Student: The target is the CRISPR-associated endoribonuclease Cas2: MDLNGYRIMWLFVFFDLPTETKKDRRNASQFRGNLLKDGFSMMQFSVYIRHCASSESADVHEKRIHQLLPPMGKVSILRITDKQFGNIMNFWGKAEVPKAPQPTQLELF

The starting design is a 68-residue minibinder: SDEEELRRVYEAFMIAFRSLLRRAGGDPRRRRKVRRAMREFRRAYREAKKSGDIEALLRAFFRYMEEI

Predicted starting complex, target first:
């Protein structure tokens, strides 16, 4: 049994944030920026992911997300093992952590 | 419990789908794609509940997100 696959964690952050006012859009942009600064990568719009070398590291970054939460909206955090993540990526055919494509102006974002 | 954990995972992923619906705005093609993916994902959740297979639910999420 590869015990590293159970020690290494991936954090997923999912969010649905309001964007109707300038303040809403600023708050959402700031939250995404703060996730990037903390080492998360965009997997999909509103889905961010981070590799954590241990559960202690995952605890630290989860705590930071709680400190950075925007005032309005829904945010959820999932923690999965590296073994589970590898199984997911095998089905997707991906070989690496996704690089986030930047949303285009043609998407209603 | 395993069922409660599976439900929490499902609800977390549904946040992403709802966010994508909001982002699609009035684009009927994109809204249709997101709604289809959501229906397929809900079906996968019902199957995962029967089997208790959380990894199957995780795989389904990423599969249907690719379609969007």
């Amino acid at each position: 049994m590869d015990l590293n696959g159970y020690r290494i964690m991936w954090l997923f952050v999912f969010f649905d944030l309001p964007t109707e006012t300038k303040k809403d859009r600023r708050n959402a942009s700031q939250f995404r920026g703060n996730l990037l600064k903390d080492g998360f990568s965009m997997m999909q719009f509103s889905v961010y992911i981070r590799h954590c070398a241990s559960s202690e590291s995952a605890d630290v970054h989860e705590k930071r997300i709680h400190q950075l939460l925007p005032p309005m909206g829904k945010v959820s955090i999932l923690r999965i093992t590296d073994k589970q993540f590898g199984n997911i990526m095998n089905f997707w055919g991906k070989a690496e952590v996704p690089k986030a494509p930047q949303p285009t102006q043609l998407e209603l974002f | 419990s395993d069922e409660e954990e599976l439900r929490r995972v499902y609800e977390a992923f549904m946040i992403a789908f709802r966010s994508l619906l909001r982002r699609a705005g009035g684009d009927p093609r994109r809204r249709r794609k997101v709604r289809r993916a959501m229906r397929e994902f809900r079906r996968a959740y019902r199957e995962a509940k029967k089997s208790g297979d959380i990894e199957a639910l995780l795989r389904a999420f990423f599969r249907y997100m690719e379609e969007i």

How does it sit on Cas2?

Tutor: Every structure and effect here comes from a computed assessment of the interface, not from measurement. On binder helix 1, Ala12 and Phe13 rest against target Phe14 and Leu78, while Ile15 lies along target Phe14, Phe15 and Asp16. Binder Ser19 hydrogen-bonds to the target's Phe15 backbone, Arg22 forms a salt bridge with target Asp16, and Arg23 meets target Phe45.

On helix 3, Leu58 and Arg59 touch target Ile88, Phe61 meets target Phe14, and Phe62 sits among target Phe12, Met43, Ile88 and Trp92. Binder Met65 and Glu66 reach target Gln44 and Trp92, respectively.

Student: Would you expect E55Y to help this binder engage the target?

Tutor: No, it is predicted to hinder engagement. Glu55, on helix 3, only grazes target Gln84 and Asn87. Tyrosine hydrogen-bonds to target Gln84 and the Lys99 backbone, and lies against target Val97, Pro98 and Lys99. The pose shifts, so these contacts may come at the expense of the original fit.

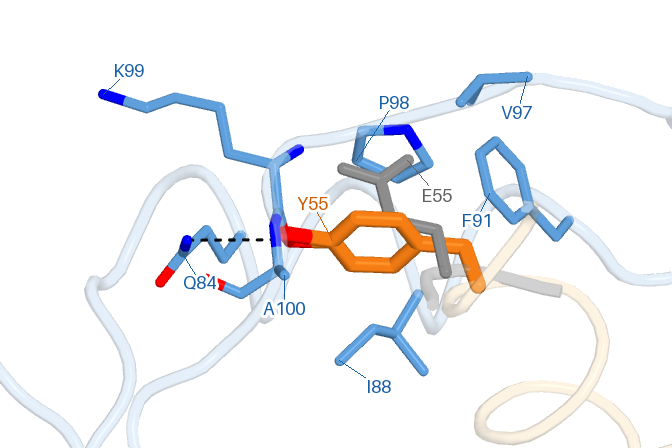
E55Y, with the old binder laid onto the new pose, shows the old side chain in gray, the new in orange, and target residues including Gln84, Pro98 and Lys99 in blue. In every panel, a dashed line is a polar contact in that particular model; the text goes by what most predictions agree on, which may be fewer bonds.

Student: Will M65F let the binder engage the target more strongly?

Tutor: No, about as strongly, by prediction. On helix 3, phenylalanine keeps methionine's contact with target Gln44 and adds target Val47, with no evident benefit. The starting sequence remains the working design.

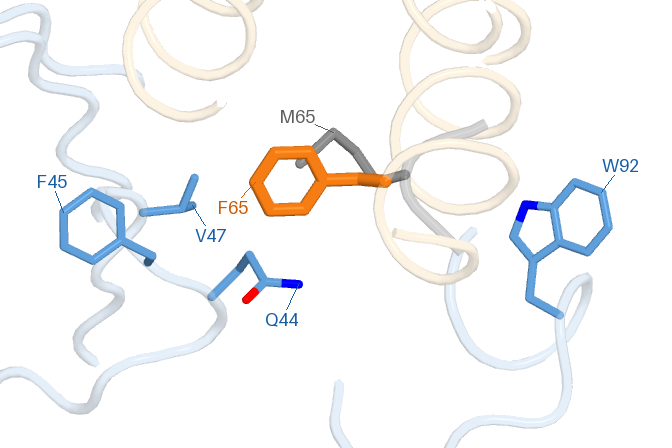
M65F is shown with target Gln44, Phe45, Val47 and Trp92.

Student: Does F13A make the association less stable?

Tutor: No, the modelled association becomes far more stable, and this mutant becomes the working design. Binder Phe13 leans on target Phe14 and Leu78, whereas alanine scarcely reaches Phe14. Binder Phe62 also loses touch with target Ile88. Lost contacts don't explain the gain, but perhaps the bulky ring keeps helix 1 from settling comfortably.

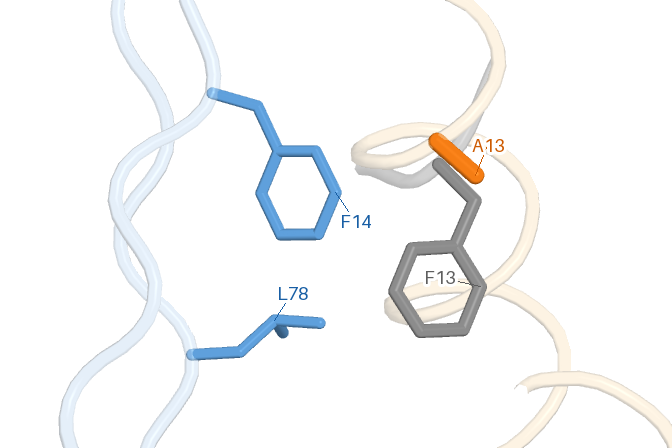
F13A is shown with target Phe14 and Leu78.

Student: With Ala13 in place, what do you predict E55Y does to complex formation?

Tutor: Complex formation is predicted to be strongly disfavoured. Here binder Glu55 touches target Gln84 and Ile88 and hydrogen-bonds to target Asn87. Tyrosine engages only Gln84, and its hydrogen bond there apparently cannot make up for what is lost.

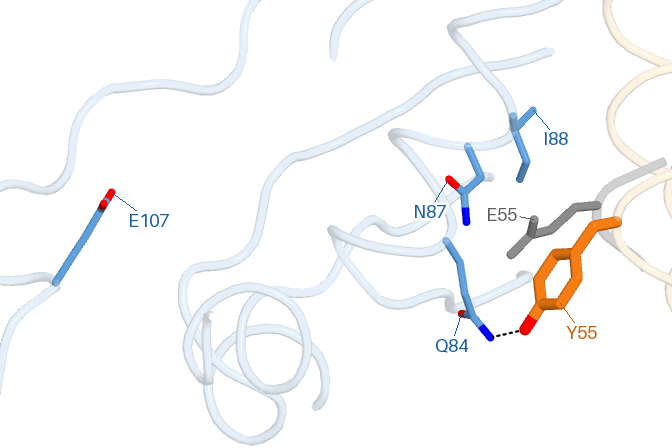
E55Y is shown with target Gln84, Asn87, Ile88 and Glu107.

Student: Does E67L do anything to binding at all?

Tutor: Not really, it's predicted to be neutral. Neither glutamate nor leucine makes lasting contact with Cas2 from this helix 3 position, which probably explains the indifference.

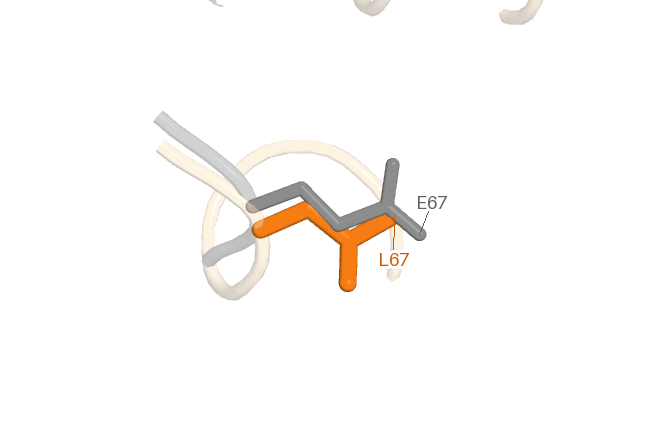
E67L is shown with no target residue close enough to draw.

Student: Would you expect A12Y to help?

Tutor: No, it is expected to hinder engagement severely. Binder Ala12 fits against target Phe14 and Leu78, and the tyrosine mutant has no reliable placement on Cas2. A space that suits a methyl group probably cannot take a ring.

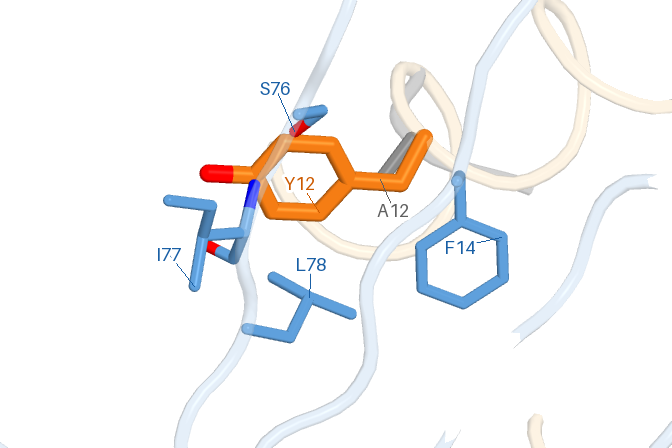
A12Y is laid onto the earlier pose beside target Phe14, Ser76, Ile77 and Leu78.

Student: Will F62Y let the binder engage more strongly?

Tutor: No, far less strongly, the prediction says. Binder Phe62 nestles among target Phe12, Met43 and Trp92, but with tyrosine the binder's position becomes uncertain. The added hydroxyl may be costly to bury in such nonpolar surroundings.

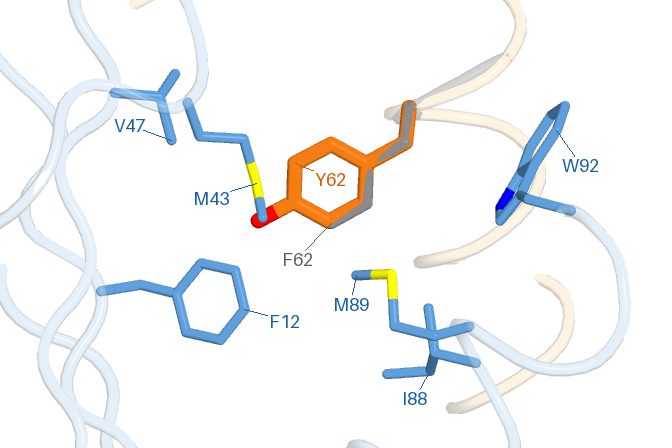
F62Y is laid onto the earlier pose among target residues including Phe12, Met43 and Trp92.

Student: Does F61L make the association less stable?

Tutor: No, computed stability is about the same. Binder Phe61 touches target Phe14 and Val47, and leucine keeps only Phe14. Meanwhile binder Ala16 reaches target Phe14 and binder Phe62 regains target Ile88. A ring seems dispensable here.

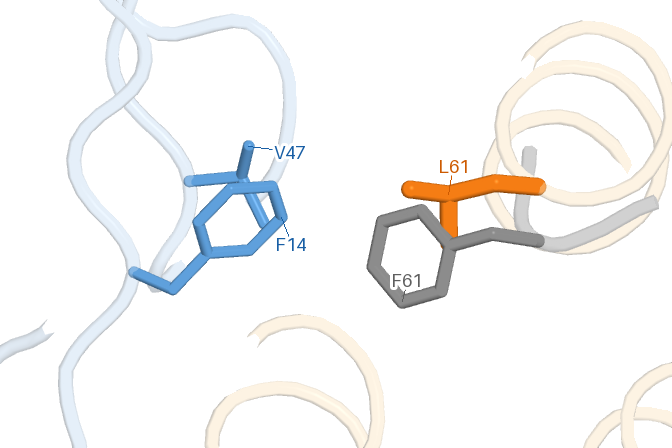
F61L is shown with target Phe14 and Val47.

Student: What is the prediction for E66R on complex formation?

Tutor: It is predicted to leave complex formation unaffected. Binder Glu66 now just brushes target Trp92. Arginine lies against that ring and forms a salt bridge with target Glu96. Such charge pairs compete with water, which may be why this one brings no clear gain.

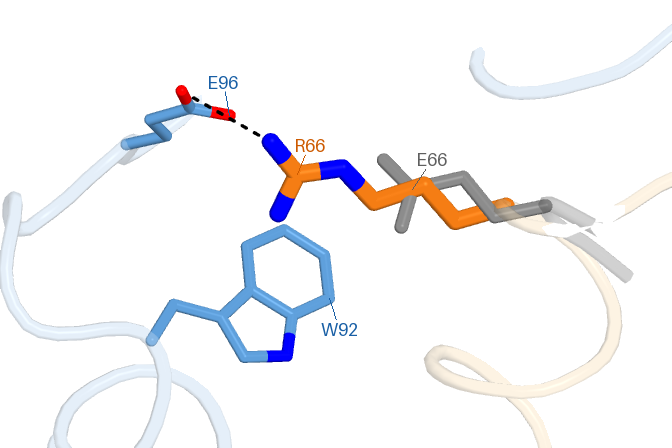
E66R is shown with target Trp92 and Glu96.

Student: Does S19E do anything to binding?

Tutor: Yes, it greatly weakens predicted binding. Binder Ser19 sits against target Asp16, and the glutamate mutant finds no dependable pose. A longer, negatively charged side chain plausibly brings both crowding and repulsion beside that aspartate.

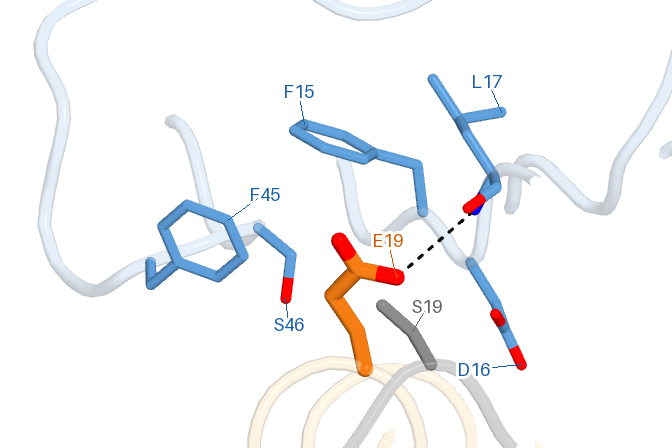
S19E is shown with target residues including Phe15, Asp16 and Ser46.

Student: Would you expect F61W to help engagement?

Tutor: No, it is predicted to hinder it. Tryptophan touches target Phe14 and Val47 just as phenylalanine does, so the contacts don't explain the loss. The larger ring system may be harder to accommodate.

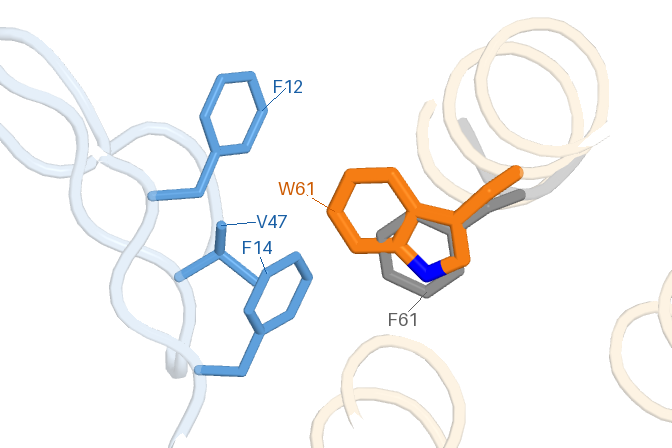
F61W is shown with target Phe12, Phe14 and Val47.

Student: Will A12L let the binder engage more strongly?

Tutor: No, modelled engagement is much weaker. Leucine keeps alanine's contacts with target Phe14 and Leu78 and adds target Ser76. Binder Arg8 and Glu66 even gain hydrogen bonds, to the target's Ile77 backbone and Trp92. Despite these additions, the extra bulk probably spoils the close fit of helix 1.

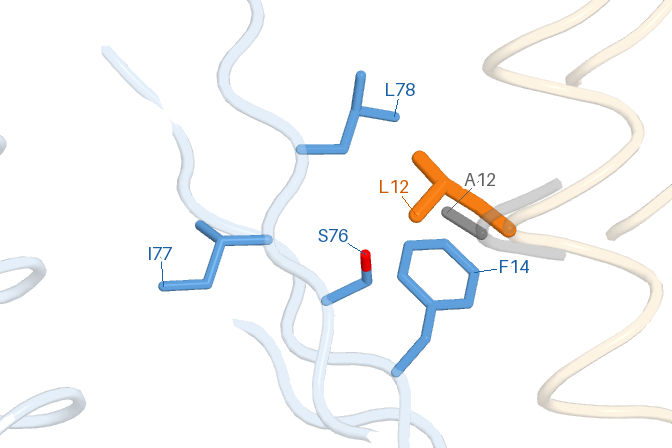
A12L is shown with target Phe14, Ser76, Ile77 and Leu78.

Student: Does A12F make the association less stable?

Tutor: Yes, it is predicted to be far less stable. Alanine's fit against target Phe14 and Leu78 gives way to an uncertain arrangement of the complex. Tyrosine, leucine and phenylalanine all fare badly here, suggesting that size is the problem.

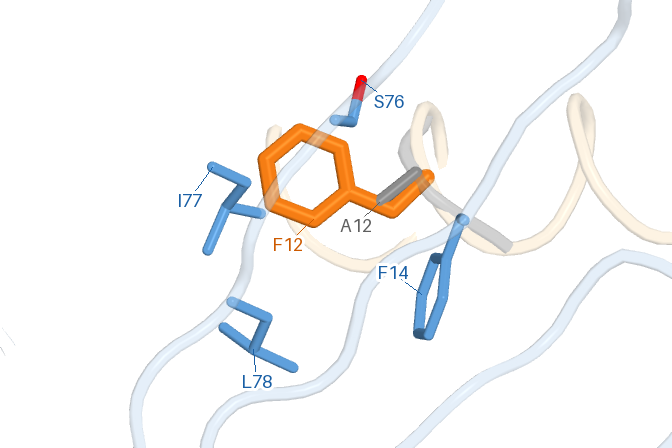
A12F is laid onto the earlier pose beside target Phe14, Ser76, Ile77 and Leu78.

Student: How should R23Y affect complex formation?

Tutor: Complex formation is predicted to be essentially unchanged. Tyrosine preserves arginine's contact with target Phe45 and adds target Thr19, while a backbone hydrogen bond between binder Met65 and target Gln44 disappears. The positive charge seems unnecessary.

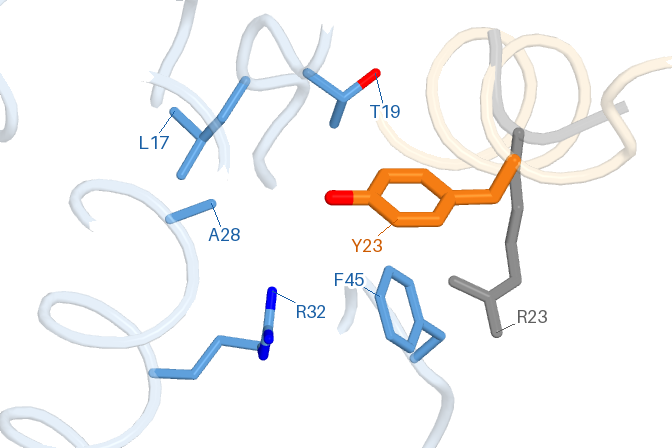
R23Y is shown with target residues including Thr19 and Phe45.

Student: Does I15N do anything to binding at all?

Tutor: Not really, the computed effect is neutral. Asparagine trades isoleucine's contacts with target Phe14, Phe15 and Asp16 for one with target Lys74. New contacts elsewhere may compensate, including binder Ala16 with target Phe14 and binder Arg22 with target Thr19.

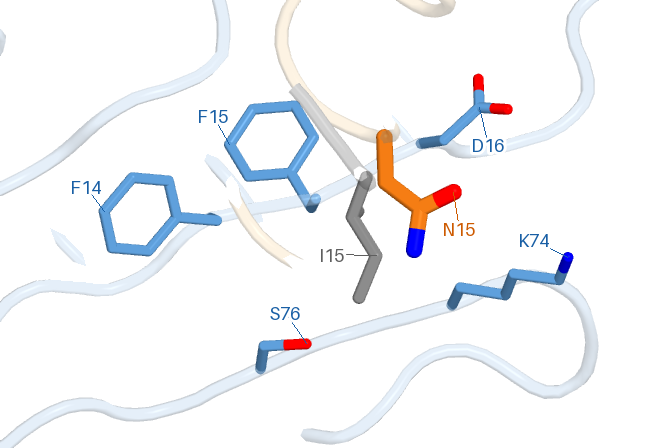
I15N is shown with target Phe14, Phe15, Asp16, Lys74 and Ser76.

Student: Would you expect E66I to help?

Tutor: No, predicted engagement seems unaffected. Glutamate's faint contact with target Trp92 is replaced by isoleucine resting on target Pro98. With acidic, basic and nonpolar residues faring alike, this position appears permissive.

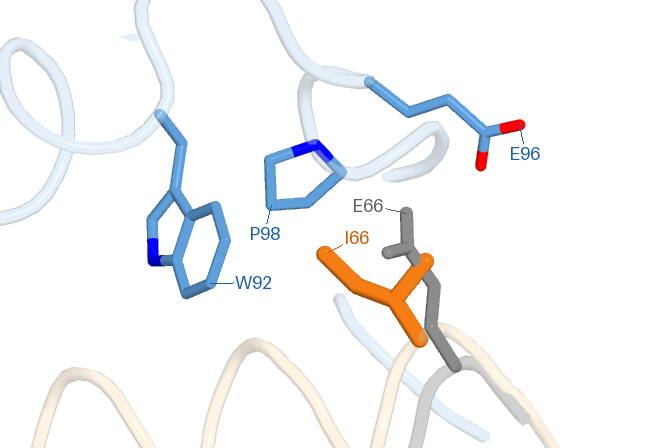
E66I is shown with target Trp92, Glu96 and Pro98.

Student: Will I15V let the binder engage more strongly?

Tutor: No, it is expected to engage about as strongly. Valine, one carbon smaller and similarly branched, still covers target Phe14, Phe15 and Asp16, and also touches target Lys74. The working design still carries only F13A.

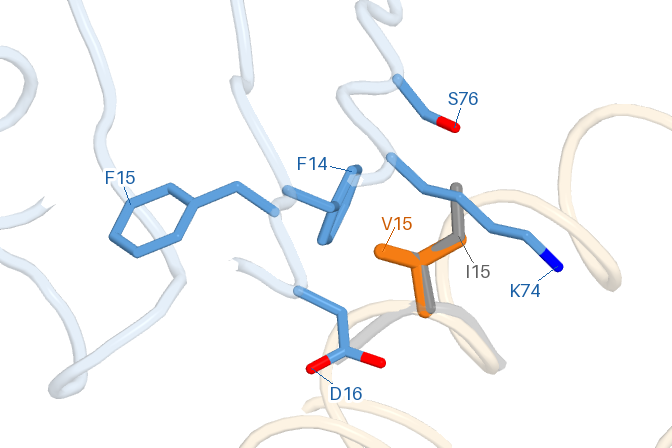
I15V is shown with target Phe14, Phe15, Asp16, Lys74 and Ser76.

Student: Does F61M make the association less stable?

Tutor: No, the predicted association becomes more stable, and the mutation joins the working design. Methionine keeps the contact with target Phe14 and gives up target Val47. Binder Ala16, Leu58 and Phe62 gain contacts with target Phe14, Ile80 and Ile88, respectively. Two of those also appear with the neutral F61L, but the Ile80 contact does not. Perhaps a flexible, unbranched chain lets its neighbours settle better than leucine or a ring does.

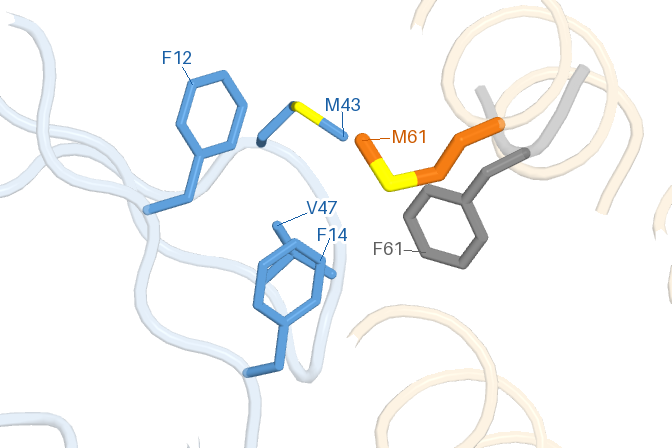
F61M is shown with target Phe12, Phe14, Met43 and Val47.

Student: What do you predict R23K does to complex formation?

Tutor: It is predicted to make no real difference, so arginine stays. Lysine offers target Phe45 a similar long side chain. Binder Ser19 switches its hydrogen bond from target Ser46 to the target's Phe15 backbone, apparently an even exchange.

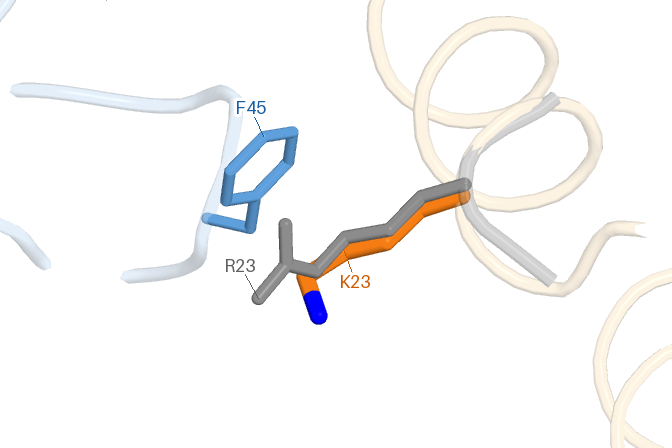
R23K is shown with target Phe45.

Student: Which design comes out best overall?

Tutor: F13A+F61M, which is predicted to engage Cas2 far better than the start: SDEEELRRVYEAAMIAFRSLLRRAGGDPRRRRKVRRAMREFRRAYREAKKSGDIEALLRAMFRYMEEI

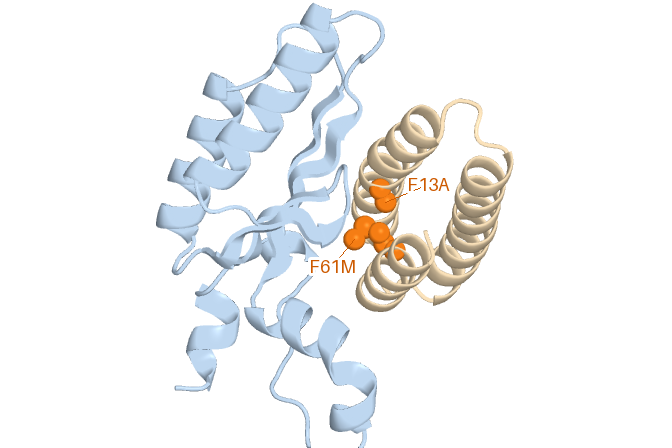
The final complex shows the target in pale blue and the binder in pale orange, with the F13A+F61M side chains as orange spheres.

Student: So what does this target want from a binder?

Tutor: The predictions favour two helices fitting closely around target Phe14 and the nonpolar surface beside it. On binder helix 1, that means alanine at 12 and 13, facing target Phe14 and Leu78. Serine suits position 19 beside target Asp16 and Ser46, where glutamate is best avoided. Binder Arg22 forms salt bridges with target Asp16 and Glu20, though no mutant tests their value.

On helix 3, they favour methionine at 61, with tryptophan the poorest option tried. Position 62 prefers phenylalanine to tyrosine among target Phe12, Met43, Ile88 and Met89, and position 55 prefers glutamate to tyrosine near target Gln84. Binder positions 15, 23, 65, 66 and 67 tolerate the substitutions tried. Above all, avoid adding bulk near target Phe14 just to make more contacts, since both predicted gains come from replacing a ring there with something slimmer.